# A minibinder against a Knr4/Smi1-like domain

The target is a Knr4/Smi1-like domain-containing protein from Bacillales, and its partner is a helical minibinder of 76 residues.

Target sequence: MRKIKFISRYNKRPVLEDDFDKLEKTIEKKLPDSYIEFYEFSNGGAPEENTIYDEDEEVFNISFLYPLLAKETESSISENVLFMIKQNVLGDDLHIPFGEDGSGNILYLDFNFKEPAVCACFFDEPDEEAELPYTHIDIADNLFEFLEMLEEYREE

Starting binder: GKQFFPIFDLMTLVMKMVQDPDLSPDDDAFFKALPESARDYLRESIAYLREQGNTDPGSAHKVAKRAHELIEEAQQ

The two are predicted to dock like this:
Amino acid sequence: MRKIKFISRYNKRPVLEDDFDKLEKTIEKKLPDSYIEFYEFSNGGAPEENTIYDEDEEVFNISFLYPLLAKETESSISENVLFMIKQNVLGDDLHIPFGEDGSGNILYLDFNFKEPAVCACFFDEPDEEAELPYTHIDIADNLFEFLEMLEEYREE
Amino acid sequence: GKQFFPIFDLMTLVMKMVQDPDLSPDDDAFFKALPESARDYLRESIAYLREQGNTDPGSAHKVAKRAHELIEEAQQ
């Protein structure tokens, strides 16, 4: 698994076994080794290589990735995630918030797959032809691919 | 130093407050930690969404995004 660098402005505690257990209970699925490895390496933060491109087109620019638990003002796999699931905000109970861009569009993991896919939801882009009220895109088939896709932001 | 306020938490706050009109944002610990400009904006925006009966996540997102801009301005 690629070990990306973080510019974290946030003091994070290491992930705990209880954090993984809580998520497994919420999604009623066992977490894959890839997910556990990623969070053991970094429990959230702002990556230095934070941008996904398709050719020269910006697809998503990560502001930060959520920690599994935060007890303060930070997003995490916590009460706010459980609330969003109950509200069906991302269209499926297994669409689990993972990070955000600078506009509050949501990067999420799709746990309908054994290796969770990485997807995004754009709340400012309605999709009249989709079953969901907002635009959803597929970014990567798994976390390994997602991490390899990350690049530095290109100012142009 | 500066406190970090994810837009996701702001969005969740707005949605919770709009859905349950018996809750007051002024009693919420996360809300109390926000700069005054963001608090004033959120009070007005939550009241407006409540009056409309607007529980749309997209509307909460717009409010959260604007509040986050006010937070960033206050912390400069």

The target's site combines a largely hydrophobic surface, including Tyr66, Phe83, Met84 and Val89, with a polar stretch from Glu100 to Gly104. The binder's first helix lies across both, while its fourth helix reaches target Phe123 and Tyr134. All structures and binding outcomes here come from computation, not measurement. Each design mutates the best binder so far, called the parent, and is compared with it.

## Design 1

Phe4Tyr and Ile7Leu alter residues that touch target Phe64 and Ser103/Gly104, respectively, while Phe30Val replaces one with no lasting contact. Once this variant is adopted, the binder is predicted to bind far more loosely.

Tyr4 adds a hydrogen bond to target Glu100, and Leu7 keeps its predecessor's partners. These contacts do not explain the loss.

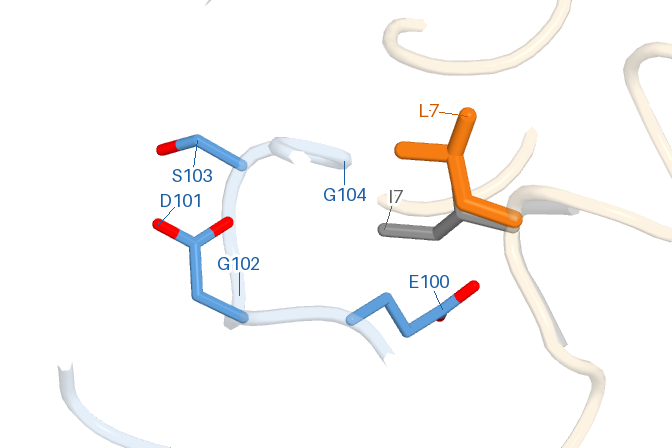
Ile7Leu beside target Glu100 to Gly104, with the old side chain gray, the new one orange and target residues blue. Here and below, any dashes link polar atoms that lie close in one sampled model; some don't hold up in repeat predictions, and the text doesn't count them.

## Design 2

Phe4Trp, Ile7Glu and Thr12Asp change side chains resting on target Phe64, Ser103/Gly104 and Asn80/Phe83, respectively. Were the binder to take them on, the expected result would be a large loss of binding.

The variant cannot be placed reliably. Plausibly, Glu7 is repelled by target Glu100, and Asp12 is costly to strip of water beside target Phe83.

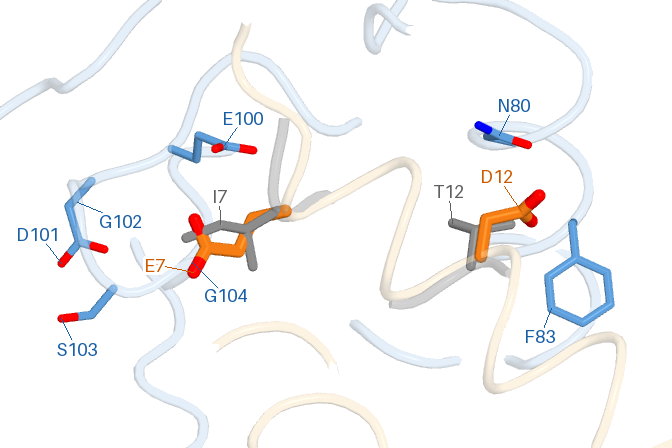
Ile7Glu and Thr12Asp, laid onto the parent's pose, near target Asn80, Phe83 and Glu100.

## Design 3

Met11Ser shortens a side chain touching target Met84 and Phe123, Asp56Phe replaces a hydrogen-bond partner of target Tyr134, and Phe30Ser alters a peripheral residue. Here the computed call is that binding is sharply down.

No dependable binding geometry emerges. The serines may give up hydrophobic packing, at the interface or within the binder.

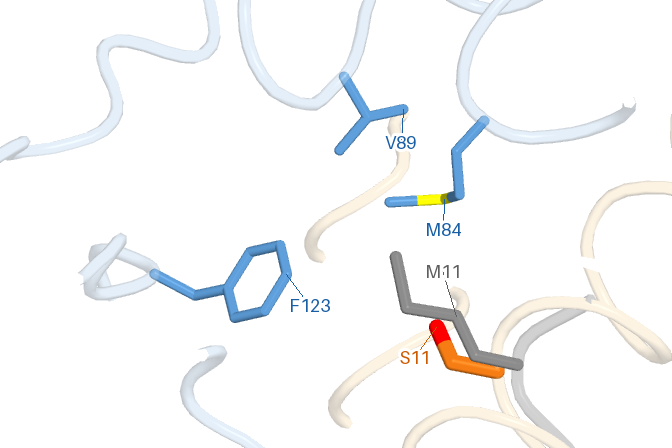
Met11Ser beside target Met84, Val89 and Phe123.

## Design 4

Thr12Val swaps a hydroxyl for a methyl beside target Asn80 and Phe83. His61Asn replaces a ring that touches target Gly104 and Phe123 and hydrogen-bonds to the Ser103 backbone. If we introduce both, we expect tighter binding, and this design becomes the parent.

Val12 also reaches target Met84, and Asn61 bonds to the target's Gly104 backbone, although binder Lys16 loses its bond to target Asn80. Valine probably suits its nonpolar neighbors better, but neither mutation is tested alone.

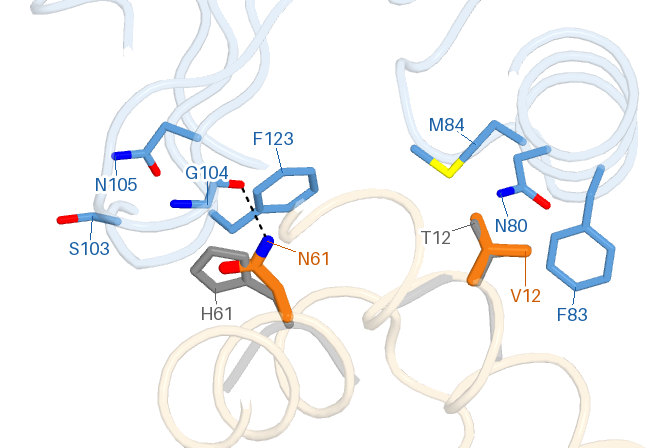
His61Asn and Thr12Val with target Phe83, Met84, Gly104 and Phe123.

## Design 5

Phe8Tyr adds a hydroxyl within a target pocket lined by Tyr66, Val81, Met84, Pro97 and Ile106. Asp56Thr alters the residue bonded to target Tyr134. In the model, the pair renders the binder far less potent.

Tyr8 bonds to the target's Val81 backbone, while Thr56 only grazes Tyr134. The new bond may not repay the cost of burying a hydroxyl and losing the old bond.

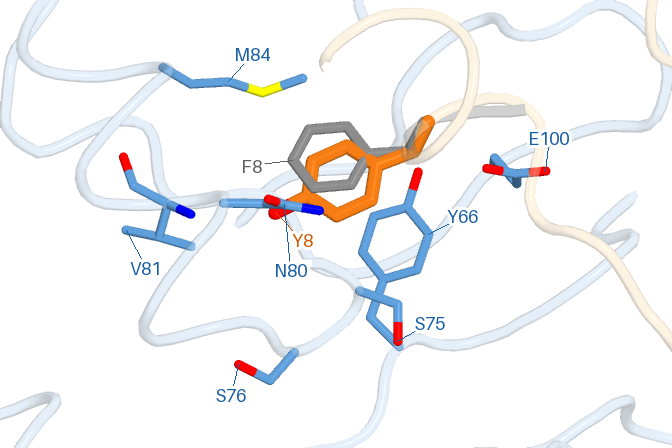
Phe8Tyr among target Tyr66, Asn80, Val81 and Met84.

## Design 6

Phe8Tyr returns to the pocket with Asn61Gly, which removes a side chain engaging target Gly104 and Phe123. Modelled against the target, this variant shows a large loss in affinity.

Tyr8 now bonds to the target's Asn80 backbone, and Gly61 makes no lasting contact. Both tyrosine designs fare badly, suggesting that the pocket disfavors polarity, though each also sacrifices a contact elsewhere.

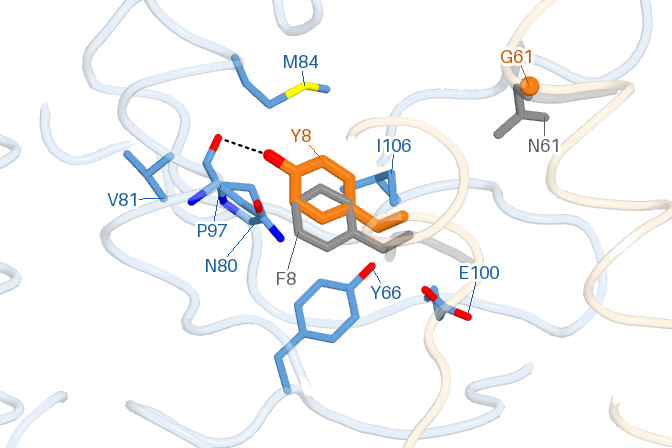
The Phe8Tyr and Asn61Gly design, with target Tyr66, Asn80 and Met84.

## Design 7

Met11Ile and Asn61His alter two residues touching target Phe123, and Phe30Leu replaces a ring that skims target Ser75. With these adopted, the binder is predicted to bind more loosely.

His61 recovers its original contacts, but Ile11 only brushes the target, perhaps because it lacks methionine's reach. Binder Asp26 also comes close to the like-charged target Glu79.

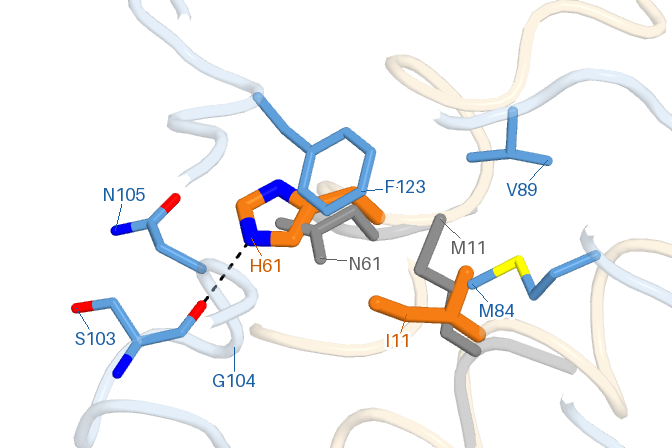
Asn61His and Met11Ile near target Met84, Ser103, Gly104 and Phe123.

## Design 8

Phe5Val and Asp22Ser change loop residues with no persistent target contact, and Phe30Leu again replaces the ring near target Ser75. Were the binder to take on all three, predicted binding would improve, so they are carried forward.

None of the new side chains engages the target steadily, leaving the gain unexplained by contacts. An effect on the binder's own fold is possible.

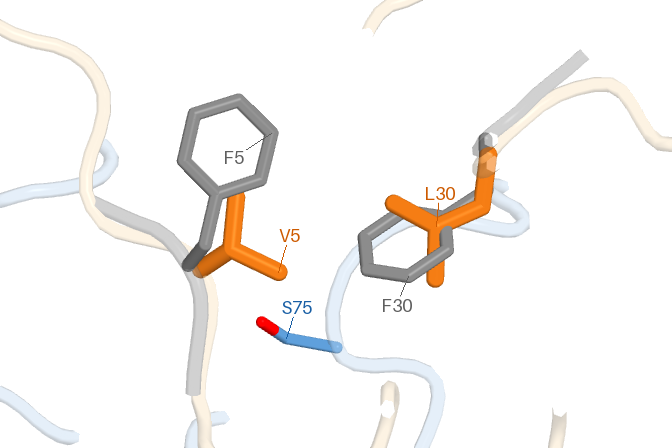
Phe30Leu and Phe5Val, with target Ser75.

## Design 9

Ile7Thr alters the residue against target Glu100, Ser103 and Gly104, and Met15Ala trims one spanning target Phe83, Gln87 and Val89. Gly58His adds bulk where the backbone bonds to target Tyr134. The prediction is that binding is steeply down.

Thr7 gains a bond to Glu100, but Ala15 reaches only Phe83, and His58 leans on Tyr134 without the backbone bond. These losses probably outweigh the added bond.

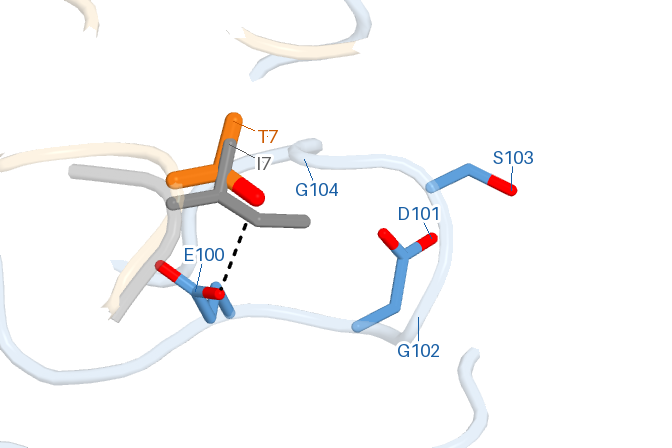
Ile7Thr beside target Glu100, Ser103 and Gly104.

## Design 10

Ile7Phe puts a ring beside target Ser103 and Gly104, while Met15Thr and Lys16Tyr replace two residues touching target Phe83. If we introduce them, the model gives much looser binding.

The binder's placement becomes uncertain. Crowding at position 7 and shortened reach at position 15 are possible causes.

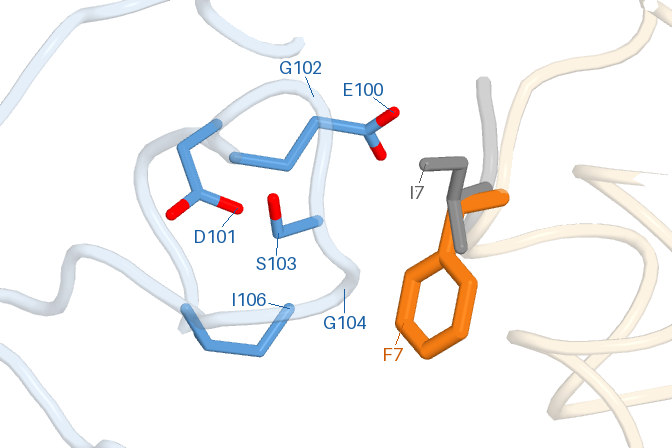
Ile7Phe near target Glu100 to Gly104 and Ile106.

## Design 11

Val12Asn changes the residue against target Asn80, Phe83 and Met84. Asp56Pro and Lys65Ile replace partners of target Tyr134 and Ser103, respectively. Together they are predicted to render the binder far less potent.

No trustworthy arrangement of the complex results. Asparagine may be too polar for position 12, and proline cannot supply aspartate's side-chain hydrogen bond.

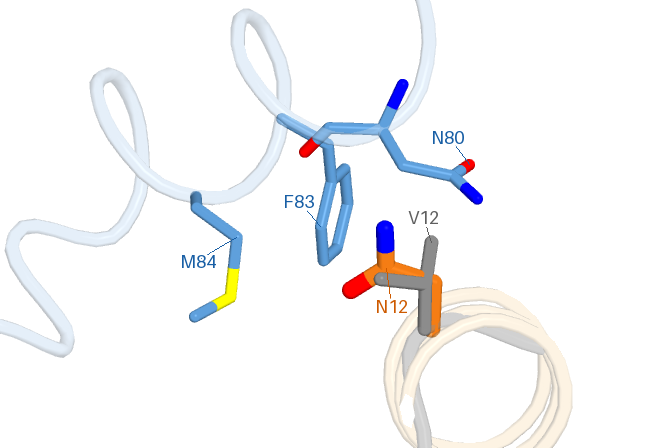
Val12Asn, laid onto the parent's pose, beside target Asn80, Phe83 and Met84.

## Design 12

Ile7Val and Phe8Leu shrink the side chains beside target Gly104 and in the Tyr66 pocket, and Asn61His restores the ring at target Phe123. Assessed against the target, the variant shows a computed gain in affinity and becomes the parent.

Leu8 gives up target Pro97 and Ile106 but touches Val81, and both backbone bonds to Glu100 persist. His61 bonds to the target's Ser103 backbone, while binder Pro6 and Met11 gain target Ile77 and Met84, respectively. Smaller nonpolar side chains may let the helix settle better, though the credit cannot be divided.

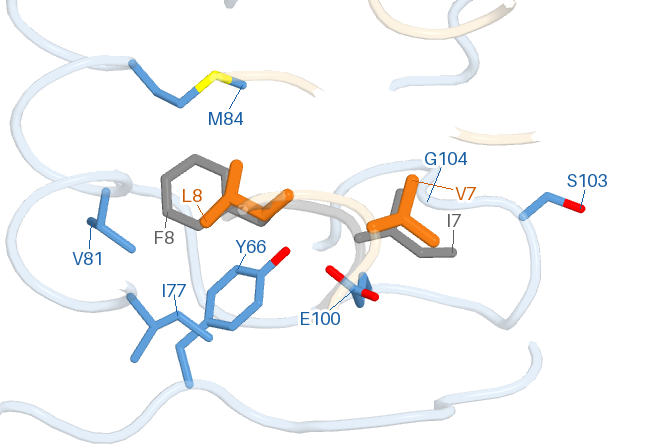
Phe8Leu and Ile7Val among target Tyr66, Val81, Met84 and Glu100.

## Design 13

Asp9Ser changes a residue touching target Ile77 and bonded to Asn80. Val12Glu brings charge to the contact with target Phe83 and Met84, and His61Asn replaces the partner of target Ser103. Once these are adopted, the modelled binder holds far more loosely.

Glu12 bonds to Asn80 but loses Met84, and Ser9 loses Ile77. Since Asn61 appears in earlier parents, lost packing and a partly buried charge seem likelier causes.

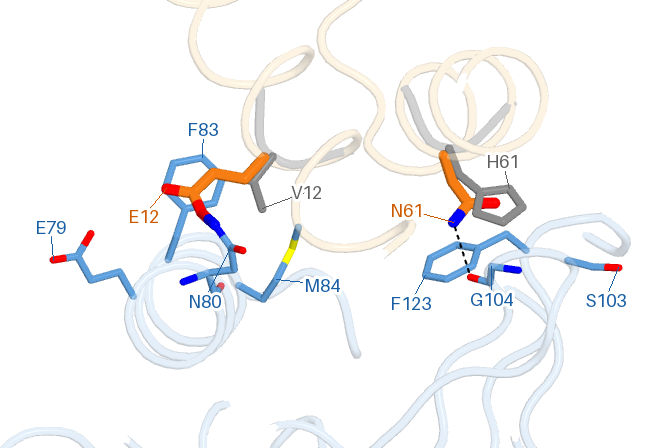
Val12Glu and His61Asn with target Glu79, Asn80, Phe83 and Gly104.

## Design 14

Val7Tyr enlarges the residue at target Ser103 and Gly104, Leu8His makes the pocket residue polar, and His61Phe replaces the partner of the target's Ser103 backbone. Were the binder to take these on, a large loss of binding would be expected.

Tyr7 and His8 add bonds to target Gly102 and Glu100, respectively, but Phe61 cannot bond to Ser103, and binder Pro6, Met11 and Lys65 lose packing. The new bonds apparently do not offset a poorer fit.

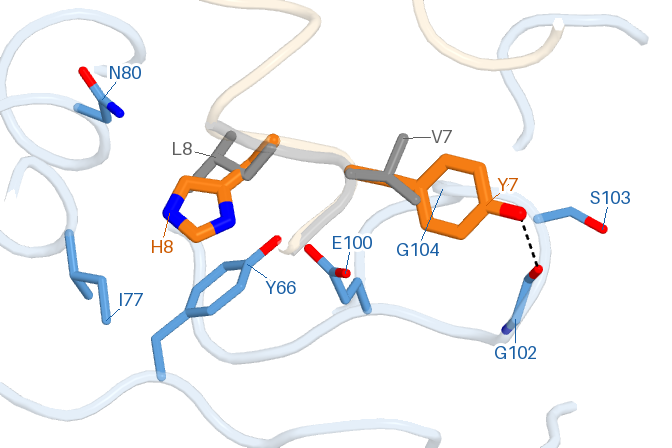
Leu8His and Val7Tyr near target Tyr66, Glu100 and Gly102.

## Design 15

Met15Asp places a carboxylate where methionine covers target Phe83, Gln87 and Val89, and Lys65Leu alters a contact with target Ser103. The computed call has binding far down.

Leu65 keeps its contact, whereas Asp15 loses Val89 and packing shifts along the first helix. A short, charged side chain probably suits this mostly nonpolar patch poorly.

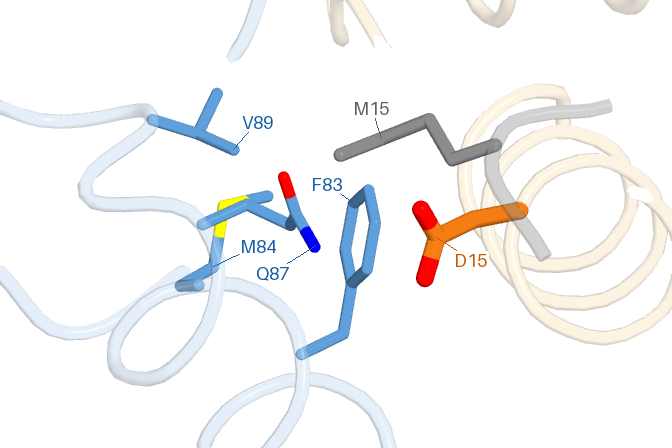
Met15Asp beside target Phe83, Gln87 and Val89.

## Design 16

Val7Ala trims the side chain at target Ser103 and Gly104, Met15Gln alters the one spanning target Phe83, Gln87 and Val89, and Gln19Asp shortens a hydrogen-bond partner of Gln87. Introducing them, we see much looser predicted binding.

Ala7 retains only its backbone bond, Gln15 touches only Phe83, and Asp19 loses the Gln87 bond. Thinner contact at both ends of the helix is the likely reason.

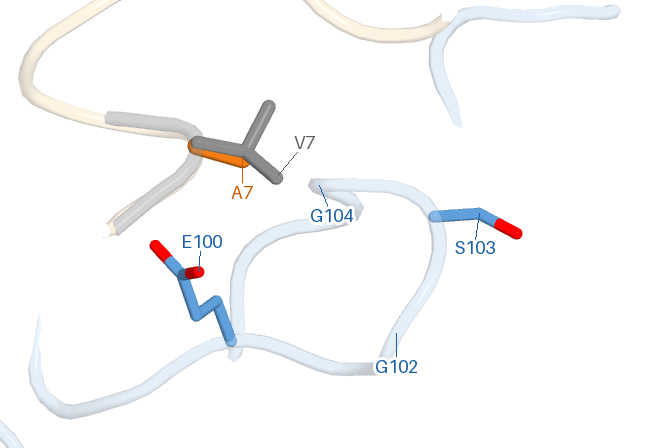
Val7Ala beside target Glu100, Ser103 and Gly104.

## Design 17

Leu8Phe restores the ring in the target's Tyr66 pocket, while Ser59Val and Ala64Gly alter fourth-helix residues without regular target contacts. By prediction, they render the binder much less potent.

Phe8 regains target Pro97 and Ile106 but loses Val81, and binder Pro6 and Val7 lose contacts. Earlier parents tolerate Phe8, so helix destabilization by glycine or valine may contribute.

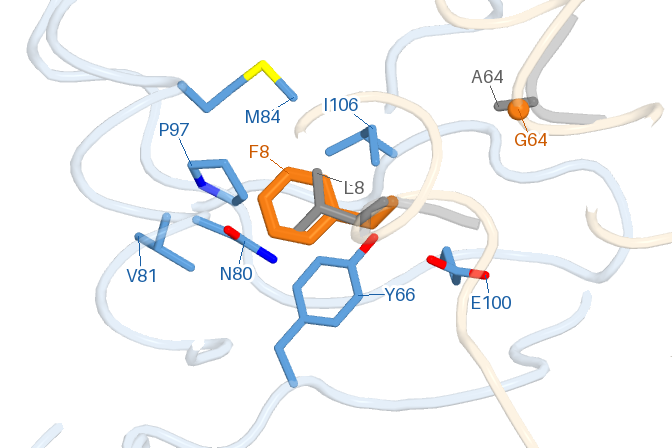
The Leu8Phe and Ala64Gly mutations, with target Tyr66, Val81, Pro97 and Ile106.

## Design 18

Pro6Ala changes the residue on target Ile77, Leu8Gln puts an amide in the pocket, and Gly58Ala adds a methyl beside target Tyr134. Modelled against the target, this variant loses much of its affinity.

Ala58 keeps its backbone bond, but Ala6 leaves Ile77. Gln8 bonds to target Tyr66 while losing Asn80, Val81 and Met84, again suggesting that polarity suits the pocket poorly.

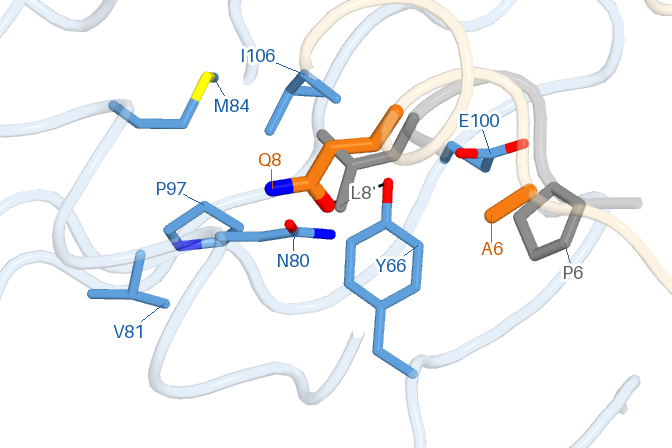
Leu8Gln and Pro6Ala near target Tyr66, Met84 and Glu100.

## What the target wants from a binder

Design 12 is the best overall and is predicted to bind far better than the starting binder, with a confidently modelled interface. It carries Phe5Val, Ile7Val, Phe8Leu, Thr12Val, Asp22Ser and Phe30Leu.

Final binder: GKQFVPVLDLMVLVMKMVQDPSLSPDDDALFKALPESARDYLRESIAYLREQGNTDPGSAHKVAKRAHELIEEAQQ

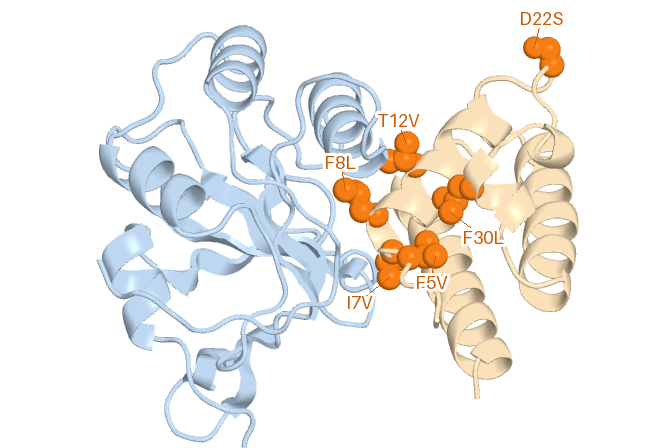
The final complex, with the target pale blue, the binder pale orange and side chains that differ from the start as orange spheres.

The predictions favor a nonpolar face on the binder's first helix. Leu8 occupies the pocket at target Tyr66 and Val81, compact Val7 lies against Ser103 and Gly104, and both binder residues bond through their backbones to target Glu100. Val12 meets target Phe83 and Met84, while the long, flexible Met11 and Met15 reach target Phe123 and Val89, respectively.

Around this core, the favored design keeps hydrogen bonds from binder Asp9 to target Asn80, Gln19 to Gln87, His61 to the Ser103 backbone, and Asp56 and the Gly58 backbone to Tyr134. Asparagine also appears workable at position 61.

The predictions disfavor polar or charged replacements at binder positions 8, 12 and 15, aromatic bulk at 7, and shorter side chains at 11 and 15. Because the mutations come in groups, these preferences remain inferences, but an extra hydrogen bond repeatedly fails to rescue a design that gives up nonpolar packing.